An arginine, flanked by a lysine and a phenylalanine on one helix, marks this site on a Fido domain-containing protein. The binder is a 67-residue helical miniprotein. All structures and binding effects here, however plausible, are computed rather than measured.

Target: MPFIFLTRPLIEQLHKMQIKRFGGSYGLRDEGSLESALARPINKARYGSDDIIELAAAYLFGLVKNHAFIDGNKRIAIVATAVFLMDNGHRIQTTDANLYSFVVAVAAGEIDEEGATHFLRDVCVPCSD

Starting binder: MTREEERDEKRLEKMKRFFPEEYEEFEKSDDPELKKLLLKFFGAFQQLAGSAGDERLERAYKKFKKL

Computed backbone of the complex, before any changes:
């Protein structure tokens, strides 16, 4: 089966929900930045990637670094990545502290996309039910 | 009851406690797509908290607000 990719309407809905729950300002700062972040995993798969972890890392990295939303870019990045993995039969299994430190480090430019792929490979497992 | 149904019921119980407004929206909606979205949203949060345990969810909630 091909991968189940994230859609823009889904991401915007998830963004609104997490802003409502956790705070911040609603709104998209840059539509093109969002489209670019969502396109990258699709393009990687189109050009031969069959690695769900590589695609998940591309989502996370792009959503963190592209700053498409006014607020909550780190939060939507990890929420979207978790949803993508769940839709494709995987889940993140690590501590909240470890995940927090990781996403902050990505945002700070300390971890590149390859590093994000290695991190996620270490902490993602297939869904067992 | 299936394992998926048991997991969803446990998720709904935690959702009621931690995300009560979303739980209420889930309960009153007849839209299966909205119900699925609400479960996905809370499920993602539980995943990011690294546990279904109440103390871990409370700690993760505070960290998540700071992101």
């Amino acid at each position: 089966m091909p991968f189940i990719f994230l859609t823009r309407p889904l991401i915007e809905q998830l963004h609104k929900m997490q802003i409502k729950r956790f705070g911040g300002s609603y709104g998209l700062r840059d539509e093109g930045s969002l489209e670019s972040a969502l396109a990258r995993p699709i393009n990687k798969a189109r050009y031969g990637s069959d690695d769900i972890i590589e695609l998940a890392a591309a989502y996370l990295f792009g959503l963190v670094k592209n700053h498409a939303f006014i607020d909550g870019n780190k939060r939507i990045a990890i929420v979207a990545t978790a949803v993508f993995l769940m839709d494709n039969g995987h889940r993140i299994q690590t501590t909240d502290a470890n995940l927090y430190s990781f996403v902050v480090a990505v945002a700070a430019g300390e971890i590149d996309e390859e590093g994000a792929t290695h991190f996620l490979r270490d902490v993602c497992v297939p869904c067992s039910d | 009851m299936t394992r998926e149904e048991e997991r969803d019921e446990k998720r709904l119980e935690k959702m009621k406690r931690f995300f009560p407004e979303e739980y209420e929206e889930f309960e009153k909606s007849d839209d299966p797509e909205l119900k699925k979205l609400l479960l996905k949203f809370f499920g993602a949060f539980q995943q990011l908290a690294g546990s279904a345990g109440d103390e871990r969810l409370e700690r993760a909630y505070k960290k998540f607000k700071k992101l």

Each design edits the reference, meaning the best binder so far. Edited residues belong to the binder, and the residues they touch belong to the target.

Binder Phe64, in helix 4, rests against target Phe22, Arg75, Ile78 and Val79. In what direction, if any, would p.Phe64Met move binding?

Prediction: Upward, and this becomes the reference. Met64 gives up Ile78 and Val79 but keeps Phe22 and Arg75, and its backbone hydrogen-bonds to Arg75. A flexible chain may settle here more easily than a rigid ring.

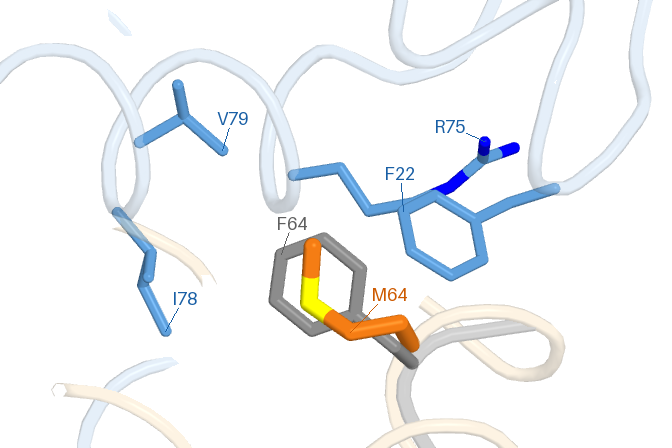
The p.Phe64Met edit beside Phe22, Arg75, Ile78 and Val79, with the old side chain gray, the new one orange and target residues blue. Only one of the repeated predictions is pictured each time, with dashes for its possible hydrogen bonds; only those that persist from model to model count as bonds in the text.

In helix 4, Ala60 grazes target Asp96, while Tyr61 lies against Arg21 and Phe22 and hydrogen-bonds to the Arg21 backbone. What would you expect p.Ala60Asn/p.Tyr61Val to do to binding strength?

Prediction: Probably weaken it. Asn60 only brushes Asp96 and Tyr100, and Val61 keeps just Phe22. Losing tyrosine's reach and hydroxyl may explain this, though neither edit is tested alone.

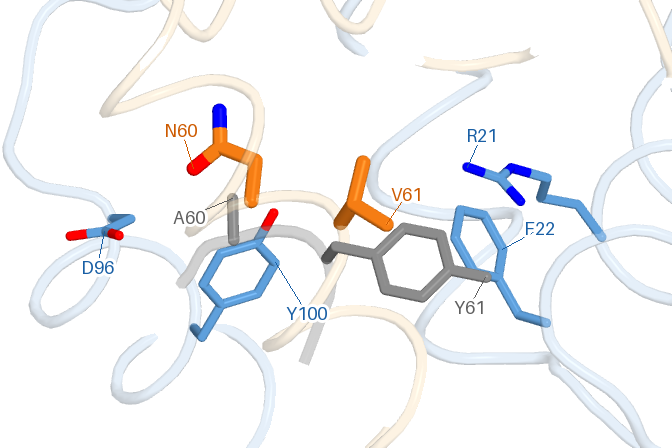
The p.Ala60Asn/p.Tyr61Val edits with Arg21, Phe22, Asp96 and Tyr100.

On the same helix, Arg59 forms a salt bridge with target Asp96, and Lys65 leans on Phe22. How is binding affected by p.Arg59Tyr/p.Lys65Gly?

Prediction: Very negatively. Tyr59 scarcely reaches Asp96, Gly65 only skims Phe22 and Arg75, and the binder's salt bridges to Arg21 disappear. Removing a charge pair and placing glycine in a helix could both contribute.

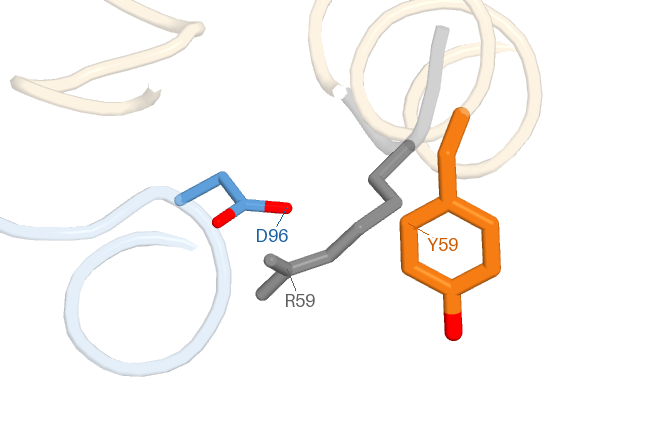
The p.Arg59Tyr edit with Asp96.

Leu38 in helix 3 touches target Met17, while Arg56 and Ala60 in helix 4 graze Thr95 and Asp96, respectively. Which way, if any, would p.Leu38Met/p.Arg56Asn/p.Ala60His move binding?

Prediction: Sharply downward. Met38 keeps Met17, Asn56 has no steady partner, and His60 hydrogen-bonds to Tyr100. Elsewhere, Arg21 loses binder Glu21 and Phe41, which may outweigh the new bond.

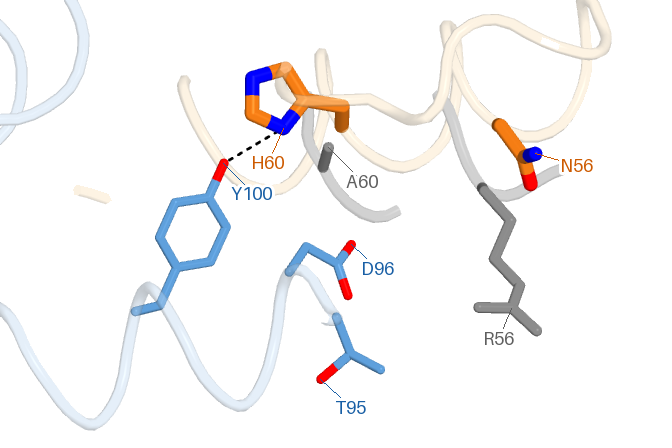
The p.Arg56Asn/p.Ala60His edits with Thr95, Asp96 and Tyr100.

Phe19, in a binder loop, touches target Arg21 and Phe22. Lys63 pairs with Asp96 and lies along Ala97 and Tyr100, and Met64 meets Phe22 and Arg75. What would you expect from p.Phe19Met/p.Lys63Ile/p.Met64Phe?

Prediction: Probably weaker binding. Met19 keeps only Arg21, and Ile63 loses Ala97 and the salt bridge. Phe64 regains Ile78 and Val79 but drops the backbone hydrogen bond. This fits the earlier preference for methionine without isolating it.

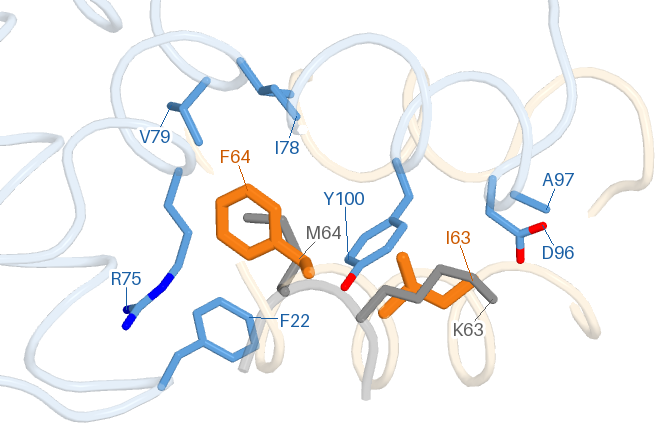
The p.Lys63Ile/p.Met64Phe edits with Phe22, Arg75, Ile78, Val79, Asp96, Ala97 and Tyr100.

Phe19 covers target Arg21 and Phe22, and Arg59 pairs with Asp96. How is binding affected by p.Phe19Val/p.Arg59Leu?

Prediction: Very negatively. Neither new residue holds a steady contact. Valine is probably too short to replace the ring, and leucine offers the aspartate no charge.

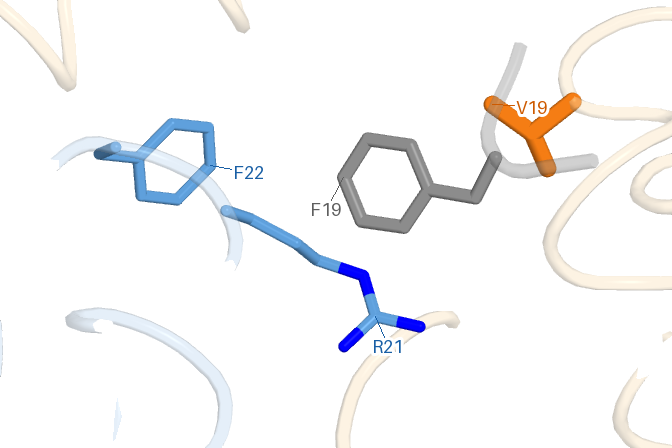
The p.Phe19Val edit with Arg21 and Phe22.

Arg11 in helix 1 has no steady partner, and Glu22 in helix 2 pairs with target Arg21. Gln47 in helix 3 touches Ala82, Met86 and Arg91 and hydrogen-bonds to the backbones of Ala82 and Ile92. In what direction, if any, would p.Arg11Gln/p.Glu22Lys/p.Gln47Leu move binding?

Prediction: Steeply downward. The binder cannot be placed reliably, so its new contacts are unknown. Lysine might repel Arg21, and leucine's side chain cannot make glutamine's hydrogen bonds.

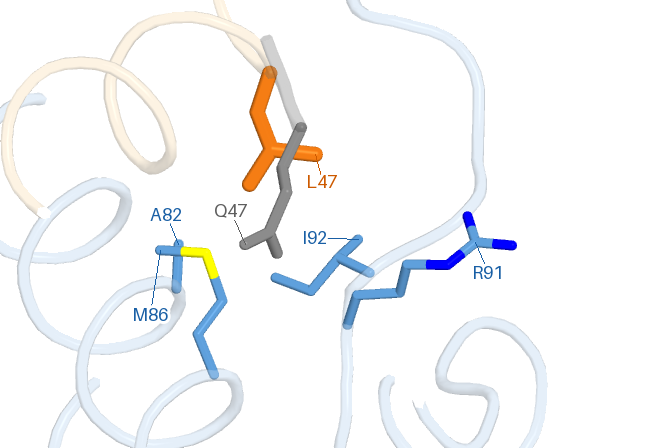
The p.Gln47Leu edit with Ala82, Met86, Arg91 and Ile92.

Met64 sits against target Phe22 and Arg75, with a backbone hydrogen bond to the latter. What would you expect p.Met64Val to do to binding?

Prediction: Probably weaken it. Val64 keeps both neighbours but loses that bond, and the salt bridges from binder Glu21 and Lys63 go too. A short, branched side chain may seat helix 4 less well.

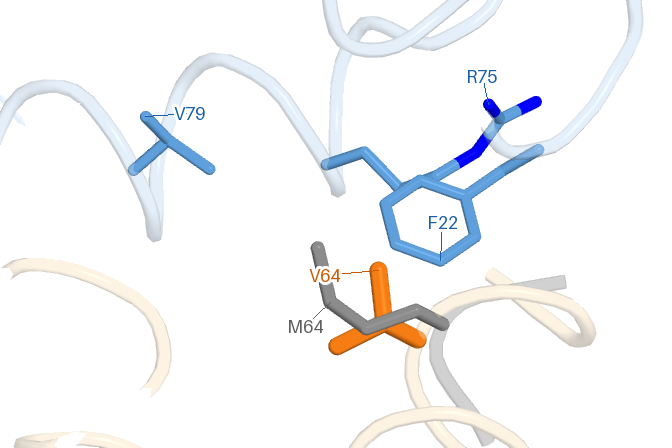
The p.Met64Val edit with Phe22, Arg75 and Val79.

Leu37 in helix 3 nestles against target Gln13, Leu14 and Met17. How is binding affected by p.Leu37Trp?

Prediction: Very negatively. Trp37 lies against Pro9, Leu10 and Gln13, abandoning Leu14 and Met17, while binder Phe41 loses Arg21. The large ring probably lacks room in leucine's place.

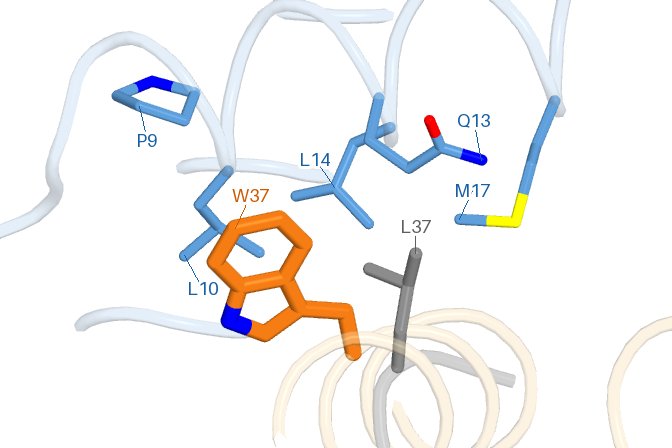
The p.Leu37Trp edit with Pro9, Leu10, Gln13, Leu14 and Met17.

Phe18 in helix 1 brushes target Arg21, and Ala49 in helix 3 brushes Thr94 and Asp96. The terminal Leu67 touches Lys74, Arg75, Tyr100 and Val103. Which way, if any, would p.Phe18Tyr/p.Ala49Thr/p.Leu67Ile move binding?

Prediction: Far downward. Tyr18 hydrogen-bonds to Arg21 through its own backbone, Thr49 has no steady contact, and Ile67 loses Val103. Binder Glu21 and Glu22 both release Arg21, which may be the greater cost.

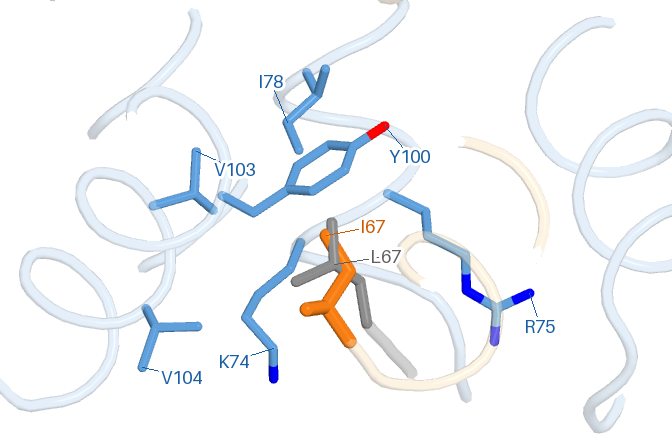
The p.Leu67Ile edit with Lys74, Arg75, Ile78, Tyr100, Val103 and Val104.

Gln47 reaches the backbones of target Ala82 and Ile92, beside Met86 and Arg91. What would you expect p.Gln47Tyr to do to binding?

Prediction: Probably weaken it. Tyr47 retains only Met86 and Arg91, and both hydrogen bonds vanish. A rigid ring seems unable to reach in where a slender chain can.

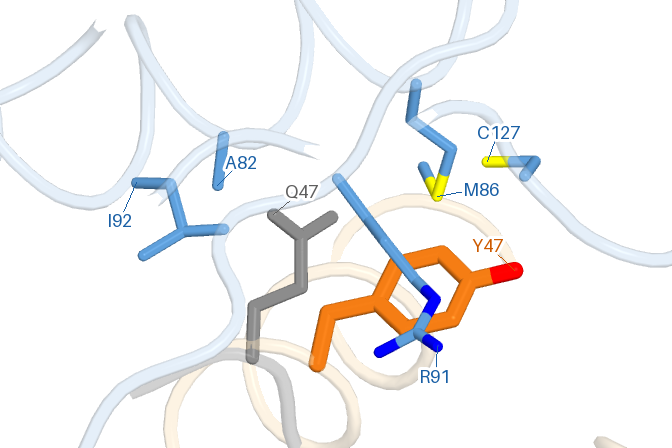
The p.Gln47Tyr edit with Ala82, Met86, Arg91, Ile92 and Cys127.

Glu6 in helix 1 has no steady partner. Lys40 in helix 3 touches target Val83 and pairs with Asp87, and Gln47 bonds to Ala82 and Ile92. How is binding affected by p.Glu6Arg/p.Lys40Leu/p.Gln47Met?

Prediction: Positively, and all three edits enter the reference. Arg6 stays unengaged, Leu40 keeps Val83 without the salt bridge, and Met47 fits against Ala82, Met86, Arg91 and Ile92. Nonpolar contact may repay the lost polar bonds on this largely hydrophobic patch, but no single edit can be credited.

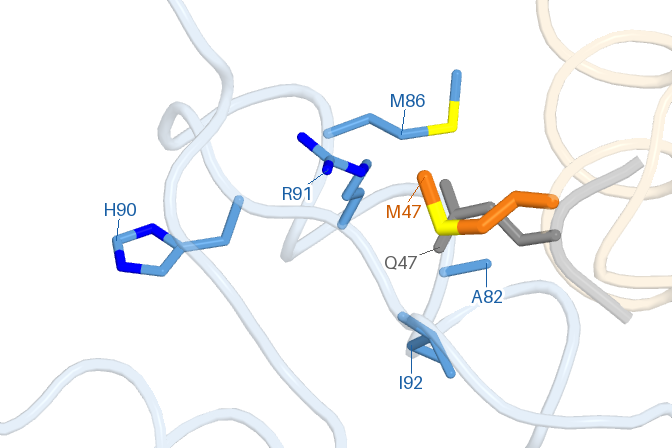
The p.Gln47Met edit with Ala82, Met86, His90, Arg91 and Ile92.

Glu21 in helix 2 pairs with target Arg21, Lys63 meets Asp96, Ala97 and Tyr100, and Met64 meets Phe22 and Arg75. In what direction, if any, would p.Glu21Asp/p.Lys63Arg/p.Met64Gln move binding?

Prediction: Sharply downward, with no dependable binding arrangement to inspect. The charges are preserved, so altered reach or the added polarity at position 64 may be responsible.

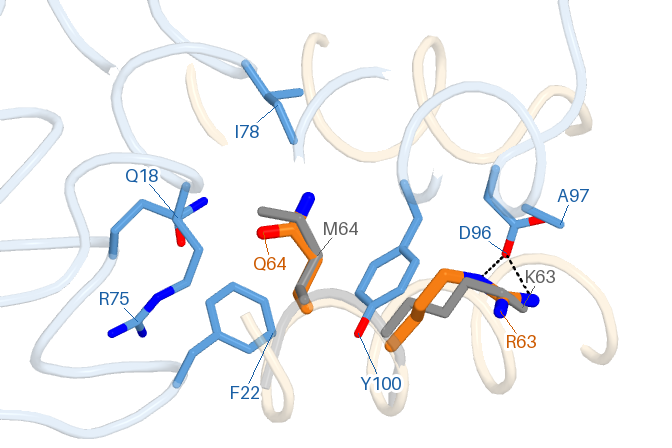
The p.Lys63Arg/p.Met64Gln edits with Gln18, Phe22, Arg75, Ile78, Asp96, Ala97 and Tyr100.

Glu22 pairs with target Arg21, Met64 touches Phe22 and Arg75, and Leu67 touches Lys74, Arg75, Tyr100 and Val103. What would you expect from p.Glu22Asp/p.Met64Ile/p.Leu67Ile?

Prediction: Probably much weaker binding. The model finds no trustworthy placement, so contacts cannot explain the result. Aspartate may fall short of Arg21, and isoleucine at 64 shares valine's branching near the backbone.

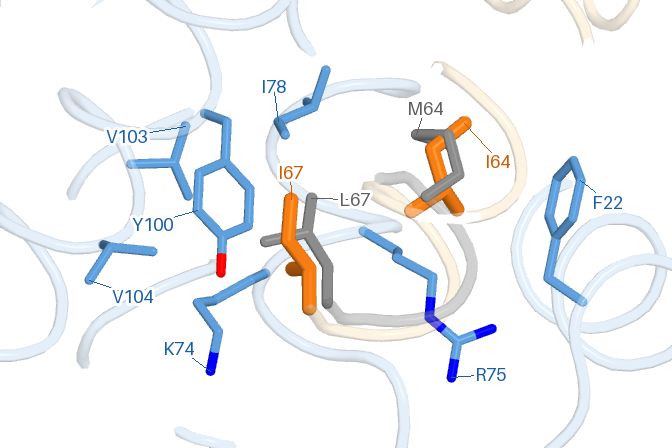
The p.Met64Ile/p.Leu67Ile edits with Phe22, Lys74, Arg75, Ile78, Tyr100, Val103 and Val104.

In helix 3, Leu37 touches target Gln13, Leu14 and Met17, and Leu48 touches Ile78, Val79, Ala82 and Leu99. How is binding affected by p.Leu37Ala/p.Leu48Ile?

Prediction: Positively, and both edits join the reference. Ala37 lets go of Leu14 and Ile48 of Ala82, while binder Leu40 gains Leu10 and Phe41 gains Phe22. Less bulk at 37 may let the helix settle, consistent with the tryptophan result, though Ile48 could matter as much.

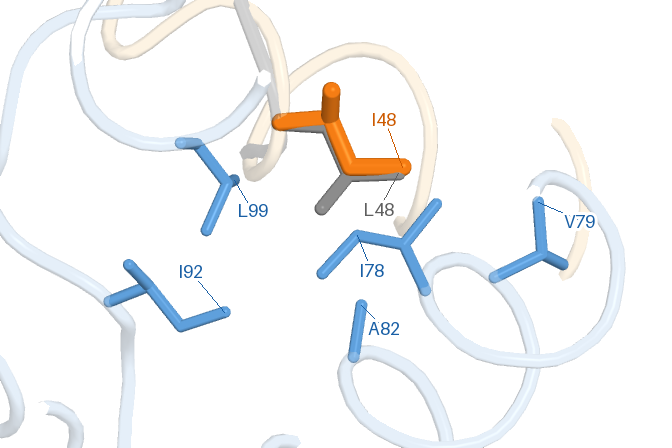
The p.Leu48Ile edit with Ile78, Val79, Ala82, Ile92 and Leu99.

Lys63 pairs with target Asp96 and runs along Ala97 and Tyr100. Which way, if any, would p.Lys63Leu move binding?

Prediction: No clear direction, so the reference stands. Leu63 keeps Asp96 and Tyr100 but loses Ala97 and the salt bridge, while the backbone of binder Ala60 gains a hydrogen bond to Asp96. That bond may compensate, or lysine's carbon chain may matter more than its charge.

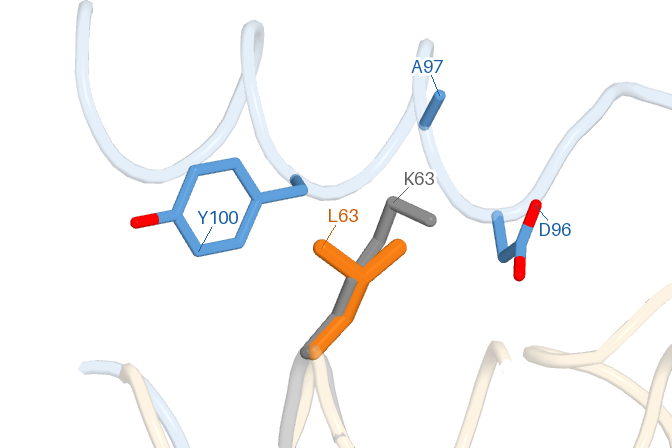
The p.Lys63Leu edit with Asp96, Ala97 and Tyr100.

The best design overall carries p.Glu6Arg/p.Leu37Ala/p.Lys40Leu/p.Gln47Met/p.Leu48Ile/p.Phe64Met. It is predicted to bind far better than the starting binder, with a confidently modelled interface.

Final binder: MTREERRDEKRLEKMKRFFPEEYEEFEKSDDPELKKALLLFFGAFQMIAGSAGDERLERAYKKMKKL

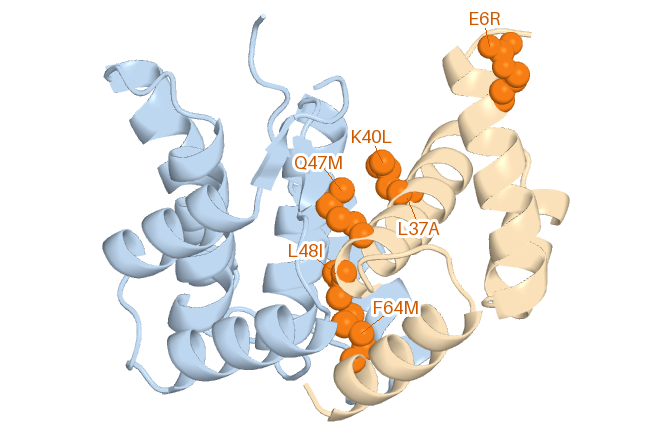
The whole final complex, with the target pale blue, the binder pale orange and side chains that differ from the start as orange spheres.

The predictions favor a nonpolar face on binder helix 3: Phe41 against target Leu14, Met17 and Phe22, Leu40 against Leu10 and Val83, and Ile48 against Ile78, Val79 and Leu99. They favor a small residue at 37 and a slender, flexible one at 47, although Ala37, Leu40, Met47 and Ile48 are all supported only in combination. In helix 4, methionine at 64 is preferred to phenylalanine or valine beside target Phe22 and Arg75.

Around this core, the predictions favor keeping binder Glu21, Glu22, Phe19 and Tyr61 around target Arg21, Arg59 opposite Asp96, and Leu67 against Tyr100, again on evidence from combined edits. Position 63 accepts lysine or leucine. The changes to avoid are large rings at 37 or 47, branching near the backbone at 64, and edits that strip target Arg21 of its partners.